# Mutations at the interface of a minibinder and a DUF3304 protein

The target is a DUF3304 domain-containing protein from Pseudomonas agarici.

Target sequence: MTALKNRVYRLLQAISAVLLIATLAGCNGEEPDKGPASASISGYNHTEEYIHRFFVDESWGGNVRAYEGGGKFVCCINYPRQWRPDLTATVRWSTSASWNKPYTGTTWHEQVVPIEYYDKLGTRLNVHFLPDNKVRLLIWNGSAGSKGYRGPDAPVEPADWPKTLYLEDLK

Starting binder sequence: QGYQDFFQALAGDDDDDFERFLEALRNGDLDEMRRLFPNRDDDDDLEDFLYVFAREVDDSEDKERAIEALERIQQ

Co-folded model of the target and the binder:
């Protein structure tokens, strides 16, 4: 009687321990997929041209005046939670002369651009339009120039760039 | 006219949107002018277009309406 009860308790304890271990192992191995992460698109224009519209893949990013950026956010683009070295997006954008120059036509540009390394999810996709039609794509939680940002600083206007639209010049 | 091509680049591909814009401009309907530009979070596209339009349009009434619209946006 006593020896049998001890064997039954040991068996029940072993079964409970196995069940507890199995549930912990199952939890570790069966985390659900969360799907893609989401970010707002924010353009940065380091050129003298007006960017009328731009797209990152099929997501519209809005417009960006020459030498401006970081103050506008367009929702949203999906991106992978895990970065990979072959991660790219196709950027399309249209440009013309800026408001302070005569309009001379519109040009469309297209480029396959790597999405640069991110070690954590970000709420923004910062799109930098650089001289010579170069484009950089960075996932981040802040504006250009924020702590730890590895992209370009905010665009810098030339000293002689007009600061505002002067209505007196129209009259 | 070059400003019509500029409008189409900013506002989109609908062929009658420029006529809608001109009607809104002539009526002083700033909200309708804004609706024709896809970037709804600011007035940058509308403001840049109105400046170029006011500078280049020959019609003195349309020029005056565009300047008035710019004044309202910049207040």
């Amino acid at each position: 009687m006593t020896a049998l009860k001890n064997r039954v308790y040991r068996l029940l304890q072993a079964i409970s321990a196995v069940l507890l271990i199995a549930t912990l192992a199952g939890c570790n191995g069966e985390e659900p997929d969360k799907g893609p992460a989401s970010a707002s698109i924010s353009g940065y224009n380091h050129t003298e041209e007006y960017i009328h519209r731009f797209f990152v893949d099929e997501s519209w990013g809005g417009n960006v005046r020459a030498y401006e950026g970081g103050g506008k956010f367009v929702c949203c683009i999906n991106y992978p939670r895990q970065w990979r070295p072959d991660l790219t997006a196709t950027v399309r954008w249209s440009t013309s002369a800026s408001w302070n120059k005569p309009y001379t036509g519109t040009t469309w540009h297209e480029q396959v651009v790597p999405i640069e390394y991110y070690d954590k999810l970000g709420t923004r996709l910062n799109v930098h339009f650089l001289p010579d039609n170069k484009v950089r794509l960075l996932i981040w939680n802040g504006s250009a120039g924020s702590k730890g940002y590895r992209g370009p600083d905010a665009p810098v206007e030339p000293a002689d760039w007009p600061k505002t639209l002067y209505l007196e010049d129209l009259k | 006219q070059g400003y019509q091509d500029f409008f189409q680049a900013l506002a989109g591909d609908d062929d009658d949107d420029f006529e809608r814009f001109l009607e809104a401009l002539r009526n002083g309907d700033l909200d309708e002018m804004r609706r024709l530009f896809p970037n709804r979070d600011d007035d940058d596209d509308l403001e840049d277009f109105l400046y170029v339009f006011a500078r280049e349009v020959d019609d003195s009434e349309d020029k005056e309406r565009a300047i008035e619209a710019l004044e309202r946006i910049q207040q």

Every structure described here is a model of the binder with its target, and every outcome is predicted from those models rather than measured.

## Helices 1, 4 and 5 of the binder

The first variant carries D44S, near the start of helix 4, and is predicted to stabilize the complex greatly. The original aspartate forms a salt bridge and a backbone hydrogen bond with target R65, but it also sits close to the like charge of target E68. Serine gives up R65 and instead hydrogen bonds to target N63 and K72, while binder D45 loses its own bond to N63. The gain plausibly comes from relieving repulsion while keeping a small polar group at the surface. D44S is carried forward as the running best.

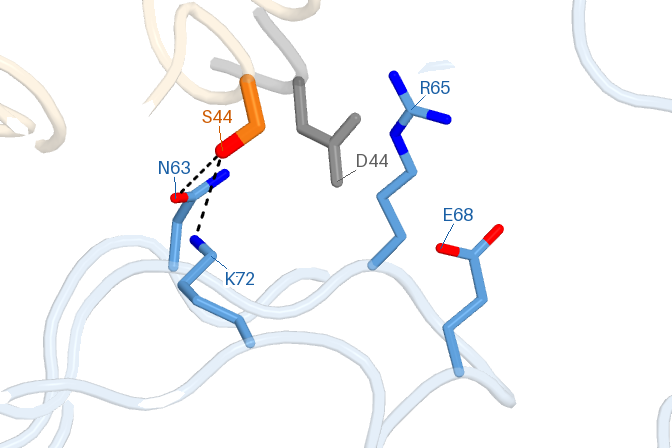
D44S beside target N63, R65, E68 and K72, with the old side chain in gray, the new one in orange and the target's residues in blue. These views use one predicted model apiece and draw its polar contacts as dashes; only those that persist from model to model count as bonds in the text.

L10V, in helix 1, is computed to be strongly unfavorable. Leucine rests against the rings of target Y50 and H52, whereas with valine the binder cannot be placed reliably at all. Valine is shorter and less suited to a helix, and either property could be responsible.

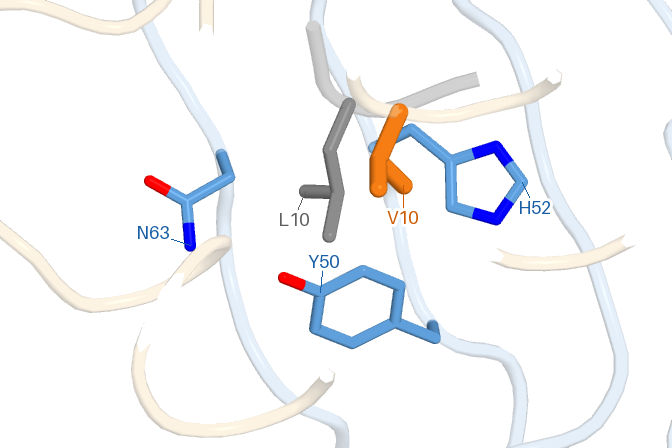
L10V with target Y50, H52 and N63.

One residue earlier, A9N is predicted to destabilize the complex severely. Alanine lies against target H52, and its backbone hydrogen bonds to target R53. Asparagine loses both, meeting target S96 and Y103 and hydrogen bonding to T104, G105 and T106, while binder D42 gains a salt bridge to target K72. The larger polar group seems to pull this part of the helix out of its seat, and the new bonds do not compensate.

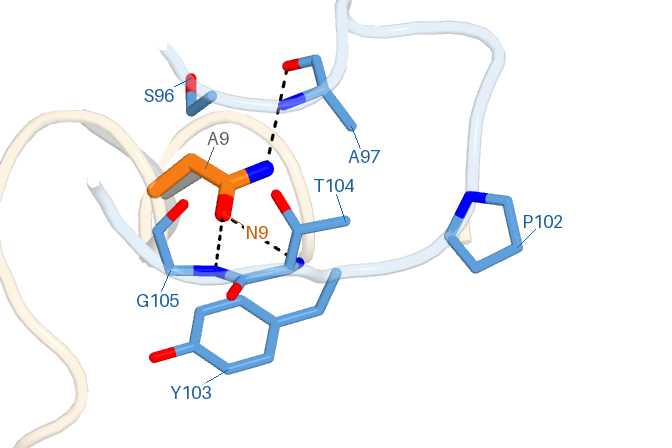
A9N with target S96, A97, P102, Y103, T104 and G105, the old binder laid onto the new pose.

In helix 5, E71D is computed to be unfavorable. Glutamate both contacts target L167 and forms a salt bridge with target K171. Aspartate keeps the charge and the L167 contact but loses the bridge, probably because it is one methylene shorter.

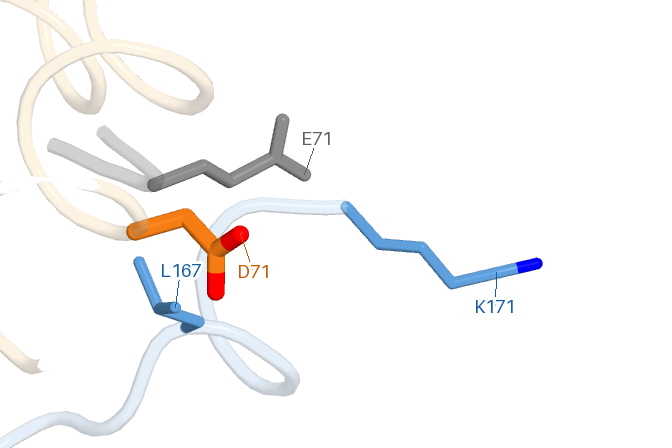
E71D with target L167 and K171.

D45M, back in helix 4, is predicted to stabilize the complex. In the running best, D45 only grazes target N63. Methionine settles against that residue, although binder S44 loses its hydrogen bond to target K72. An acid without a partner is costly to shield from water, so a flexible nonpolar chain may suit the spot better. The design with D44S and D45M becomes the running best.

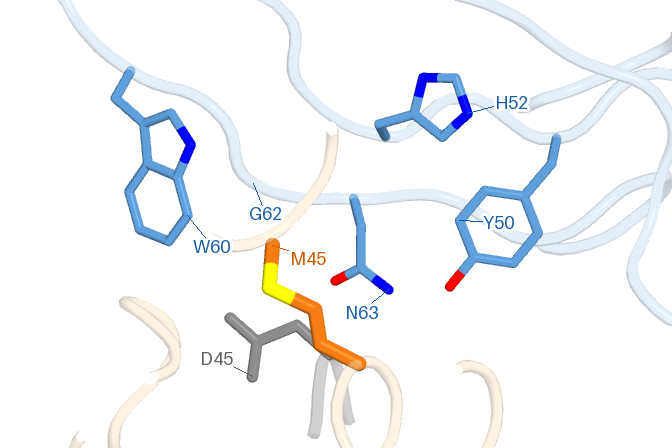
D45M with target Y50, H52, W60, G62 and N63.

On this new background, L10V is computed to be highly unfavorable once more. This time the model gives a pose, in which valine retains target H52 but no longer reaches Y50. Binder D13 gains a salt bridge to target R53 and binder M45 meets target W60, without rescuing the variant. Position 10 appears to need enough length to span both rings.

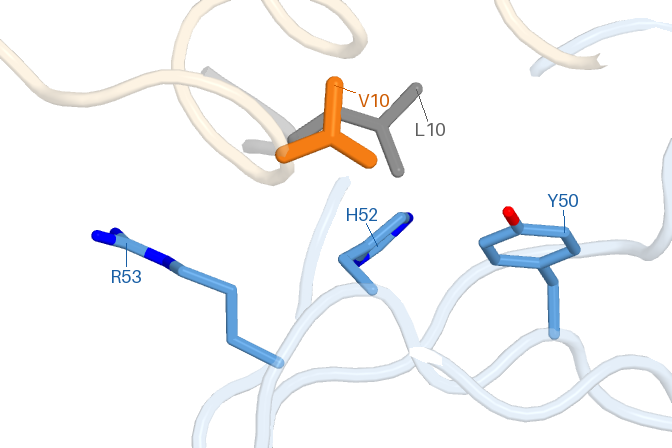
L10V with target Y50, H52 and R53.

## Helices 4 and 5 and the neighboring loop

The helix 5 mutation K63F is predicted to destabilize the complex greatly. The binder's lysine hydrogen bonds to the backbone of target L170, a role that a phenylalanine side chain cannot fill. The variant has no dependable pose, so it remains uncertain whether the missing bond or the bulky ring is the cause.

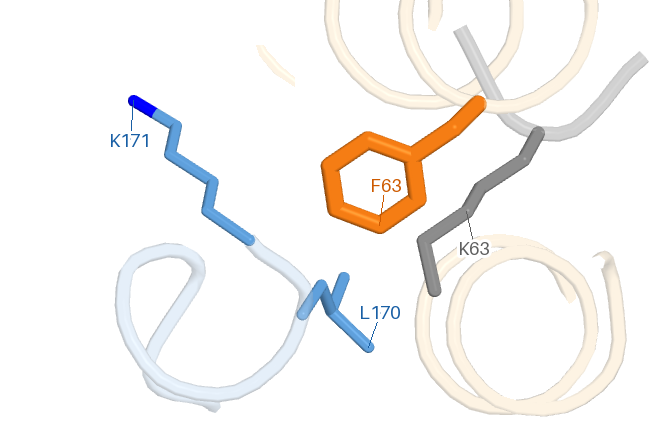
K63F with target L170 and K171, the variant laid onto the earlier design's pose.

D41F, in the loop before helix 4, is computed to be roughly neutral. Aspartate has no persistent partner on the target, while phenylalanine lies against target W60, K72 and V74. The contacts do not explain why this added surface brings no benefit, and the running best keeps D41.

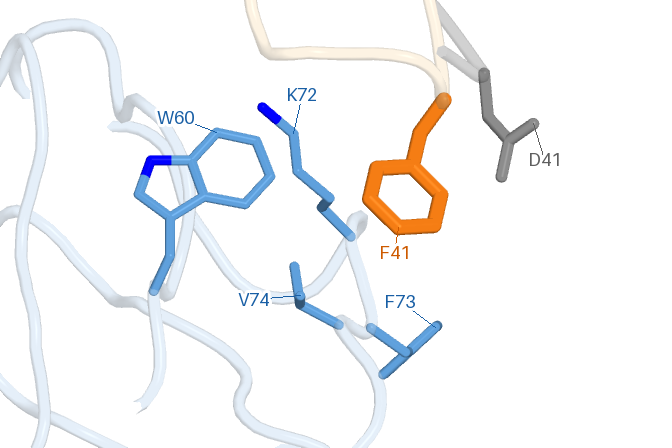
D41F with target W60, K72, F73 and V74.

Y51V, in the middle of helix 4, leaves the predicted stability essentially unchanged. Tyrosine spans target W99, L165 and L170, and valine holds on to W99 and L165. The reach to L170 therefore seems dispensable, perhaps because binder A54 and I67 also cover that leucine. The mutation is not carried forward.

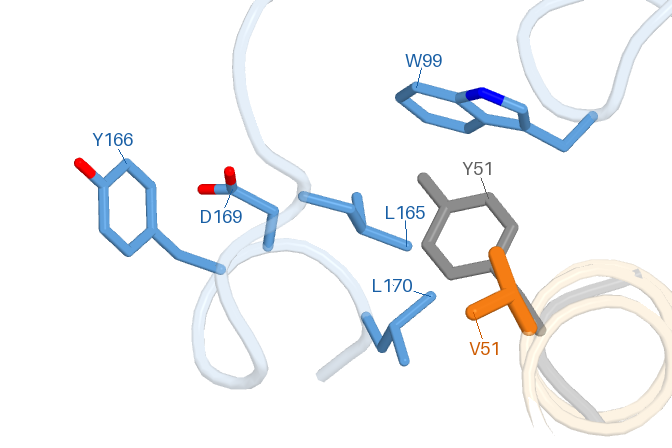
Y51V with target W99, L165, Y166, D169 and L170.

## Helix 1 and the carboxyl ends of helices 4 and 5

For Q8L, in helix 1, the computed effect is negligible. Glutamine and leucine alike only brush target R53, so a more hydrophobic side chain has almost nothing to bury itself against. The running best retains Q8.

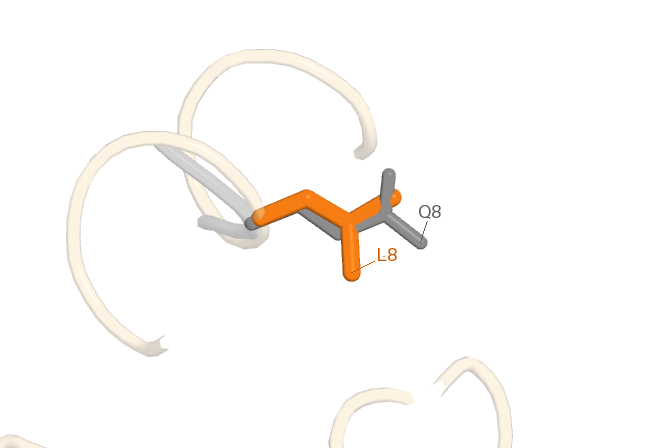
Q8L, with no target residue close enough to be drawn.

E56I, toward the end of helix 4, is computed to be very unfavorable. Glutamate makes only glancing contact with target P102, and isoleucine equally faint contact with target H52, but the binder as a whole shifts. Binder D5 and F6 both leave target Y103, and F6 also leaves Y50. In exchange, binder A9, D48 and R55 meet target W60, W99 and Y103, respectively. The penalty probably reflects the disrupted seating of helix 1, although the local contacts do not show why the binder moves.

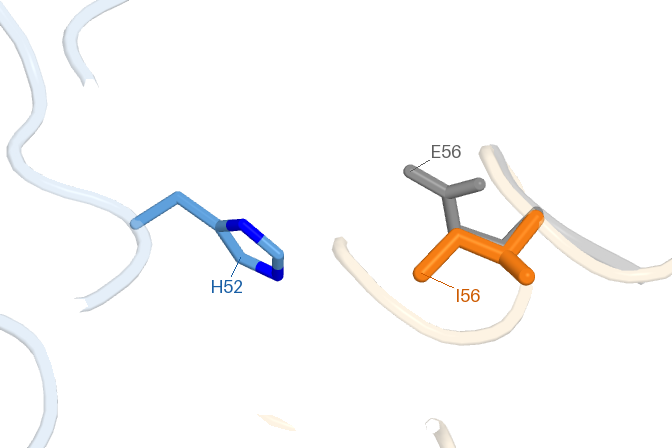
E56I with target H52, the old binder laid onto the new pose.

A9P is predicted to destabilize the complex sharply. Alanine's contact with target H52 and its backbone bond to target R53 both disappear, and proline finds no lasting partner. Proline lacks the amide hydrogen that a helix normally uses, so it likely distorts helix 1 just where it meets the target.

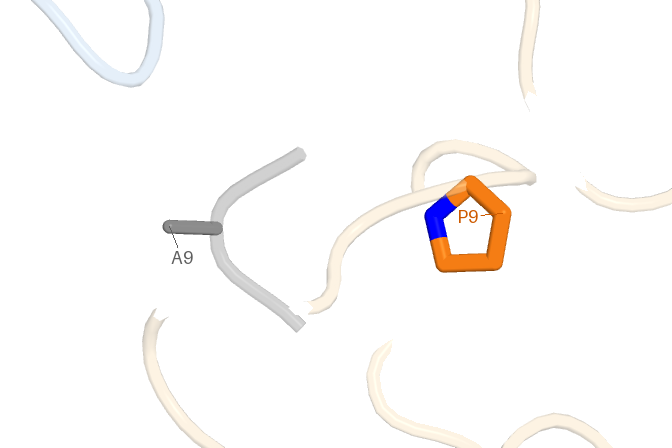
A9P, with the old binder laid onto the new pose and no target residue close enough to be drawn.

With M45 now in the running best, E71D is computed to be about neutral. Glutamate and aspartate both contact target L167, and the loss of binder Q74's contact with that leucine has no evident cost. In this background E71 has no salt bridge to target K171 to lose, which may explain the difference from the earlier E71D variant. The running best keeps E71.

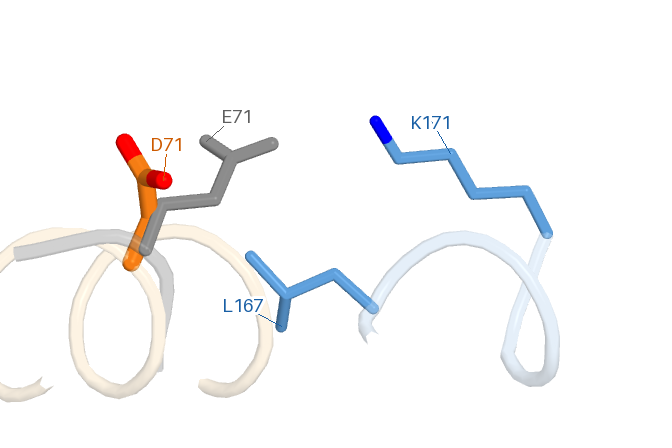
E71D with target L167 and K171.

## The target's aromatic face and nearby loops

F6Y, in helix 1, is predicted to destabilize the complex. Phenylalanine sits among target Y50, H52 and Y103, and tyrosine keeps the same neighbors. Elsewhere, binder M45 gains contact with target W60, and binder E56 hydrogen bonds to the backbone of target Y103. These contacts do not account for the penalty. One possibility is that the added hydroxyl is partly buried without a bonding partner.

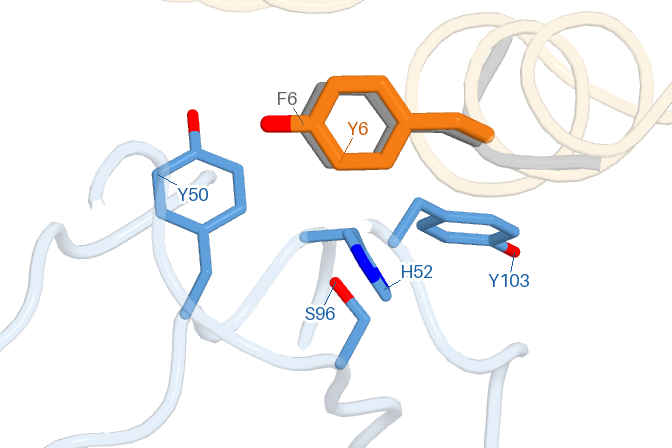
F6Y with target Y50, H52, S96 and Y103, the old binder laid onto the new pose.

At the same position, F6R is computed to be strongly unfavorable. Arginine stays against target Y103 but abandons Y50 and H52, hydrogen bonding instead to target S96 and the backbone of A97. Binder N39 and M45 pick up target W60, while binder R55 loses its bond to the backbone of target K101. Together with F6Y, this suggests that the site prefers a nonpolar ring, tolerating a hydroxyl poorly and a charged chain still less.

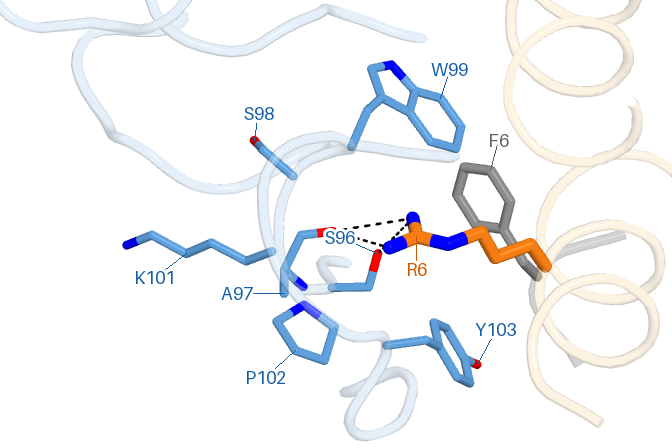
F6R with target S96, A97, S98, W99, K101, P102 and Y103.

The A9M variant is computed to be unfavorable. Methionine preserves alanine's contact with target H52 and the backbone bond to R53, and extends to target T106 and W108. Binder D13 also gains a salt bridge to R53. The cost is not apparent from these contacts, but the longer chain may crowd a closely fitting surface. Keeping the original interactions could be why the penalty is milder than for asparagine or proline.

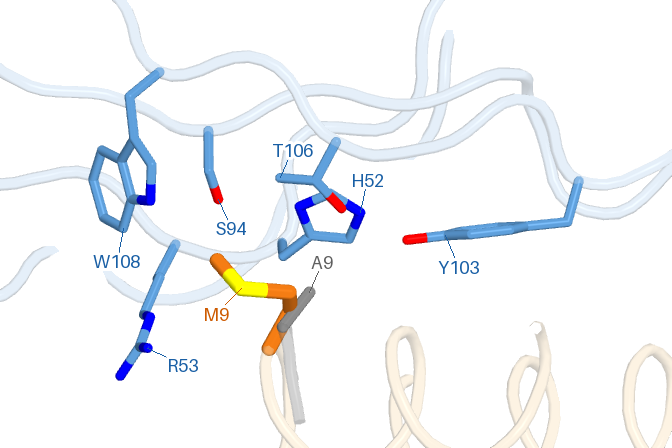
A9M with target H52, R53, S94, Y103, T106 and W108.

In helix 4, D48P is predicted to destabilize the complex profoundly. Aspartate lies against target Y50 and R65, hydrogen bonding to the tyrosine and forming a salt bridge with the arginine. With proline, no trustworthy arrangement of the two proteins emerges. The mutation removes the carboxylate and probably bends the helix, and this variant cannot separate the two effects.

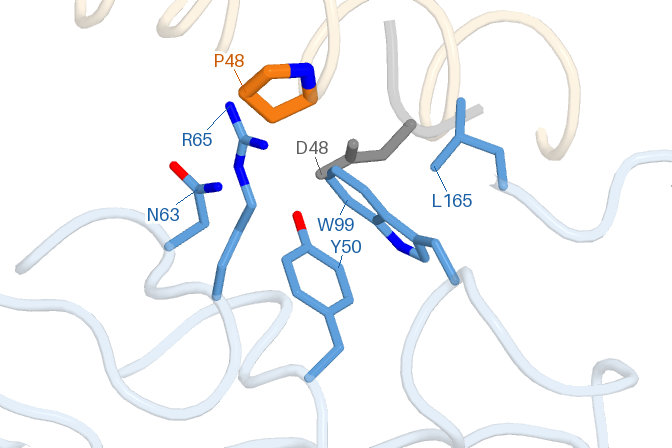
D48P with target Y50, N63, R65, W99 and L165.

G2P, at the start of helix 1, is predicted to leave the complex about as stable as before. Glycine scarcely reaches target Y103, whereas proline rests against it. The first turn of a helix generally accommodates proline well, which may explain the contrast with positions 9 and 48. The added contact brings no clear gain, and the mutation is not kept.

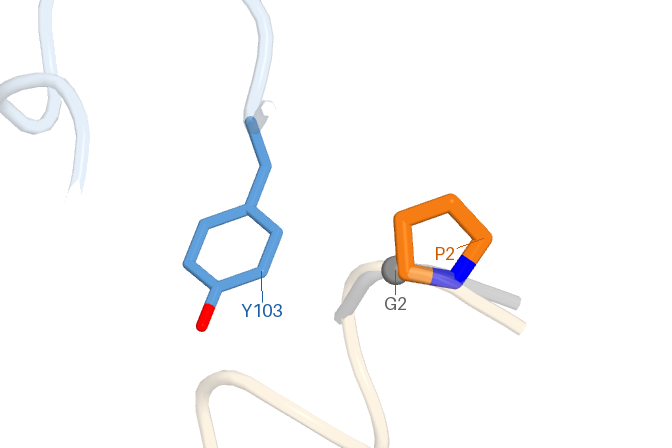
G2P with target Y103.

## The complex as a whole

The best design overall carries D44S and D45M. It is predicted to form a far more stable complex than the starting binder, and its interface is modeled with confidence.

Final binder sequence: QGYQDFFQALAGDDDDDFERFLEALRNGDLDEMRRLFPNRDDDSMLEDFLYVFAREVDDSEDKERAIEALERIQQ

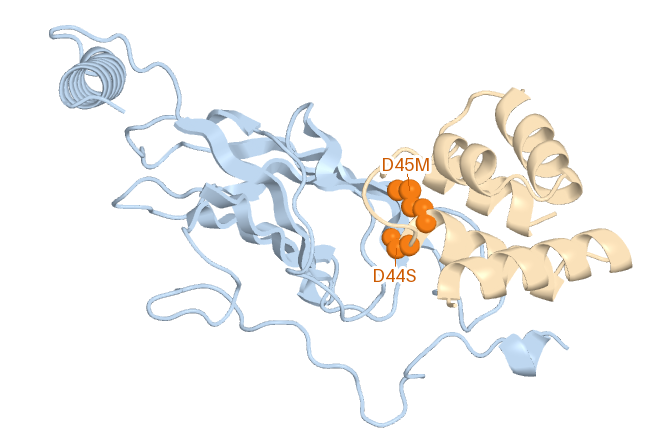
The whole final complex, with the target in pale blue, the binder in pale orange and the side chains that differ from the start as orange spheres.

The predictions favor a binder whose first helix fits closely against target Y50, H52 and Y103. This calls for a nonpolar ring at binder position 6, a small residue such as alanine at 9, and the reach of leucine at 10. At the start of helix 4, they favor a small, neutral polar residue at 44 and a flexible nonpolar one at 45, both against target N63.

Further along, the favored design has acids at binder positions 47 and 48 paired with target R65, nonpolar surface at 51 and 52 against target W99, and R55 bonded to the backbone of target W99 and K101. Helix 5 covers target L170 and L167 with I67 and L70, and binder K63 donates a hydrogen bond to the backbone of L170. Of these positions, only 48, 51 and 63 are tested by mutation, so the roles of the others rest on modeled contacts alone.

The predictions argue against an acid near target E68, proline within the contacting stretches of helices 1 and 4, polar groups at binder position 6, larger residues at 9, and hydrophobic replacements like those tried for E56 and K63. The changes tried at binder positions 2, 8, 41 and 51 make little difference, and the longer acid at 71 appears to matter only when it reaches target K171. Added contacts alone are a poor guide here, and the models favor designs that preserve the seating of helix 1 on the target's aromatic face.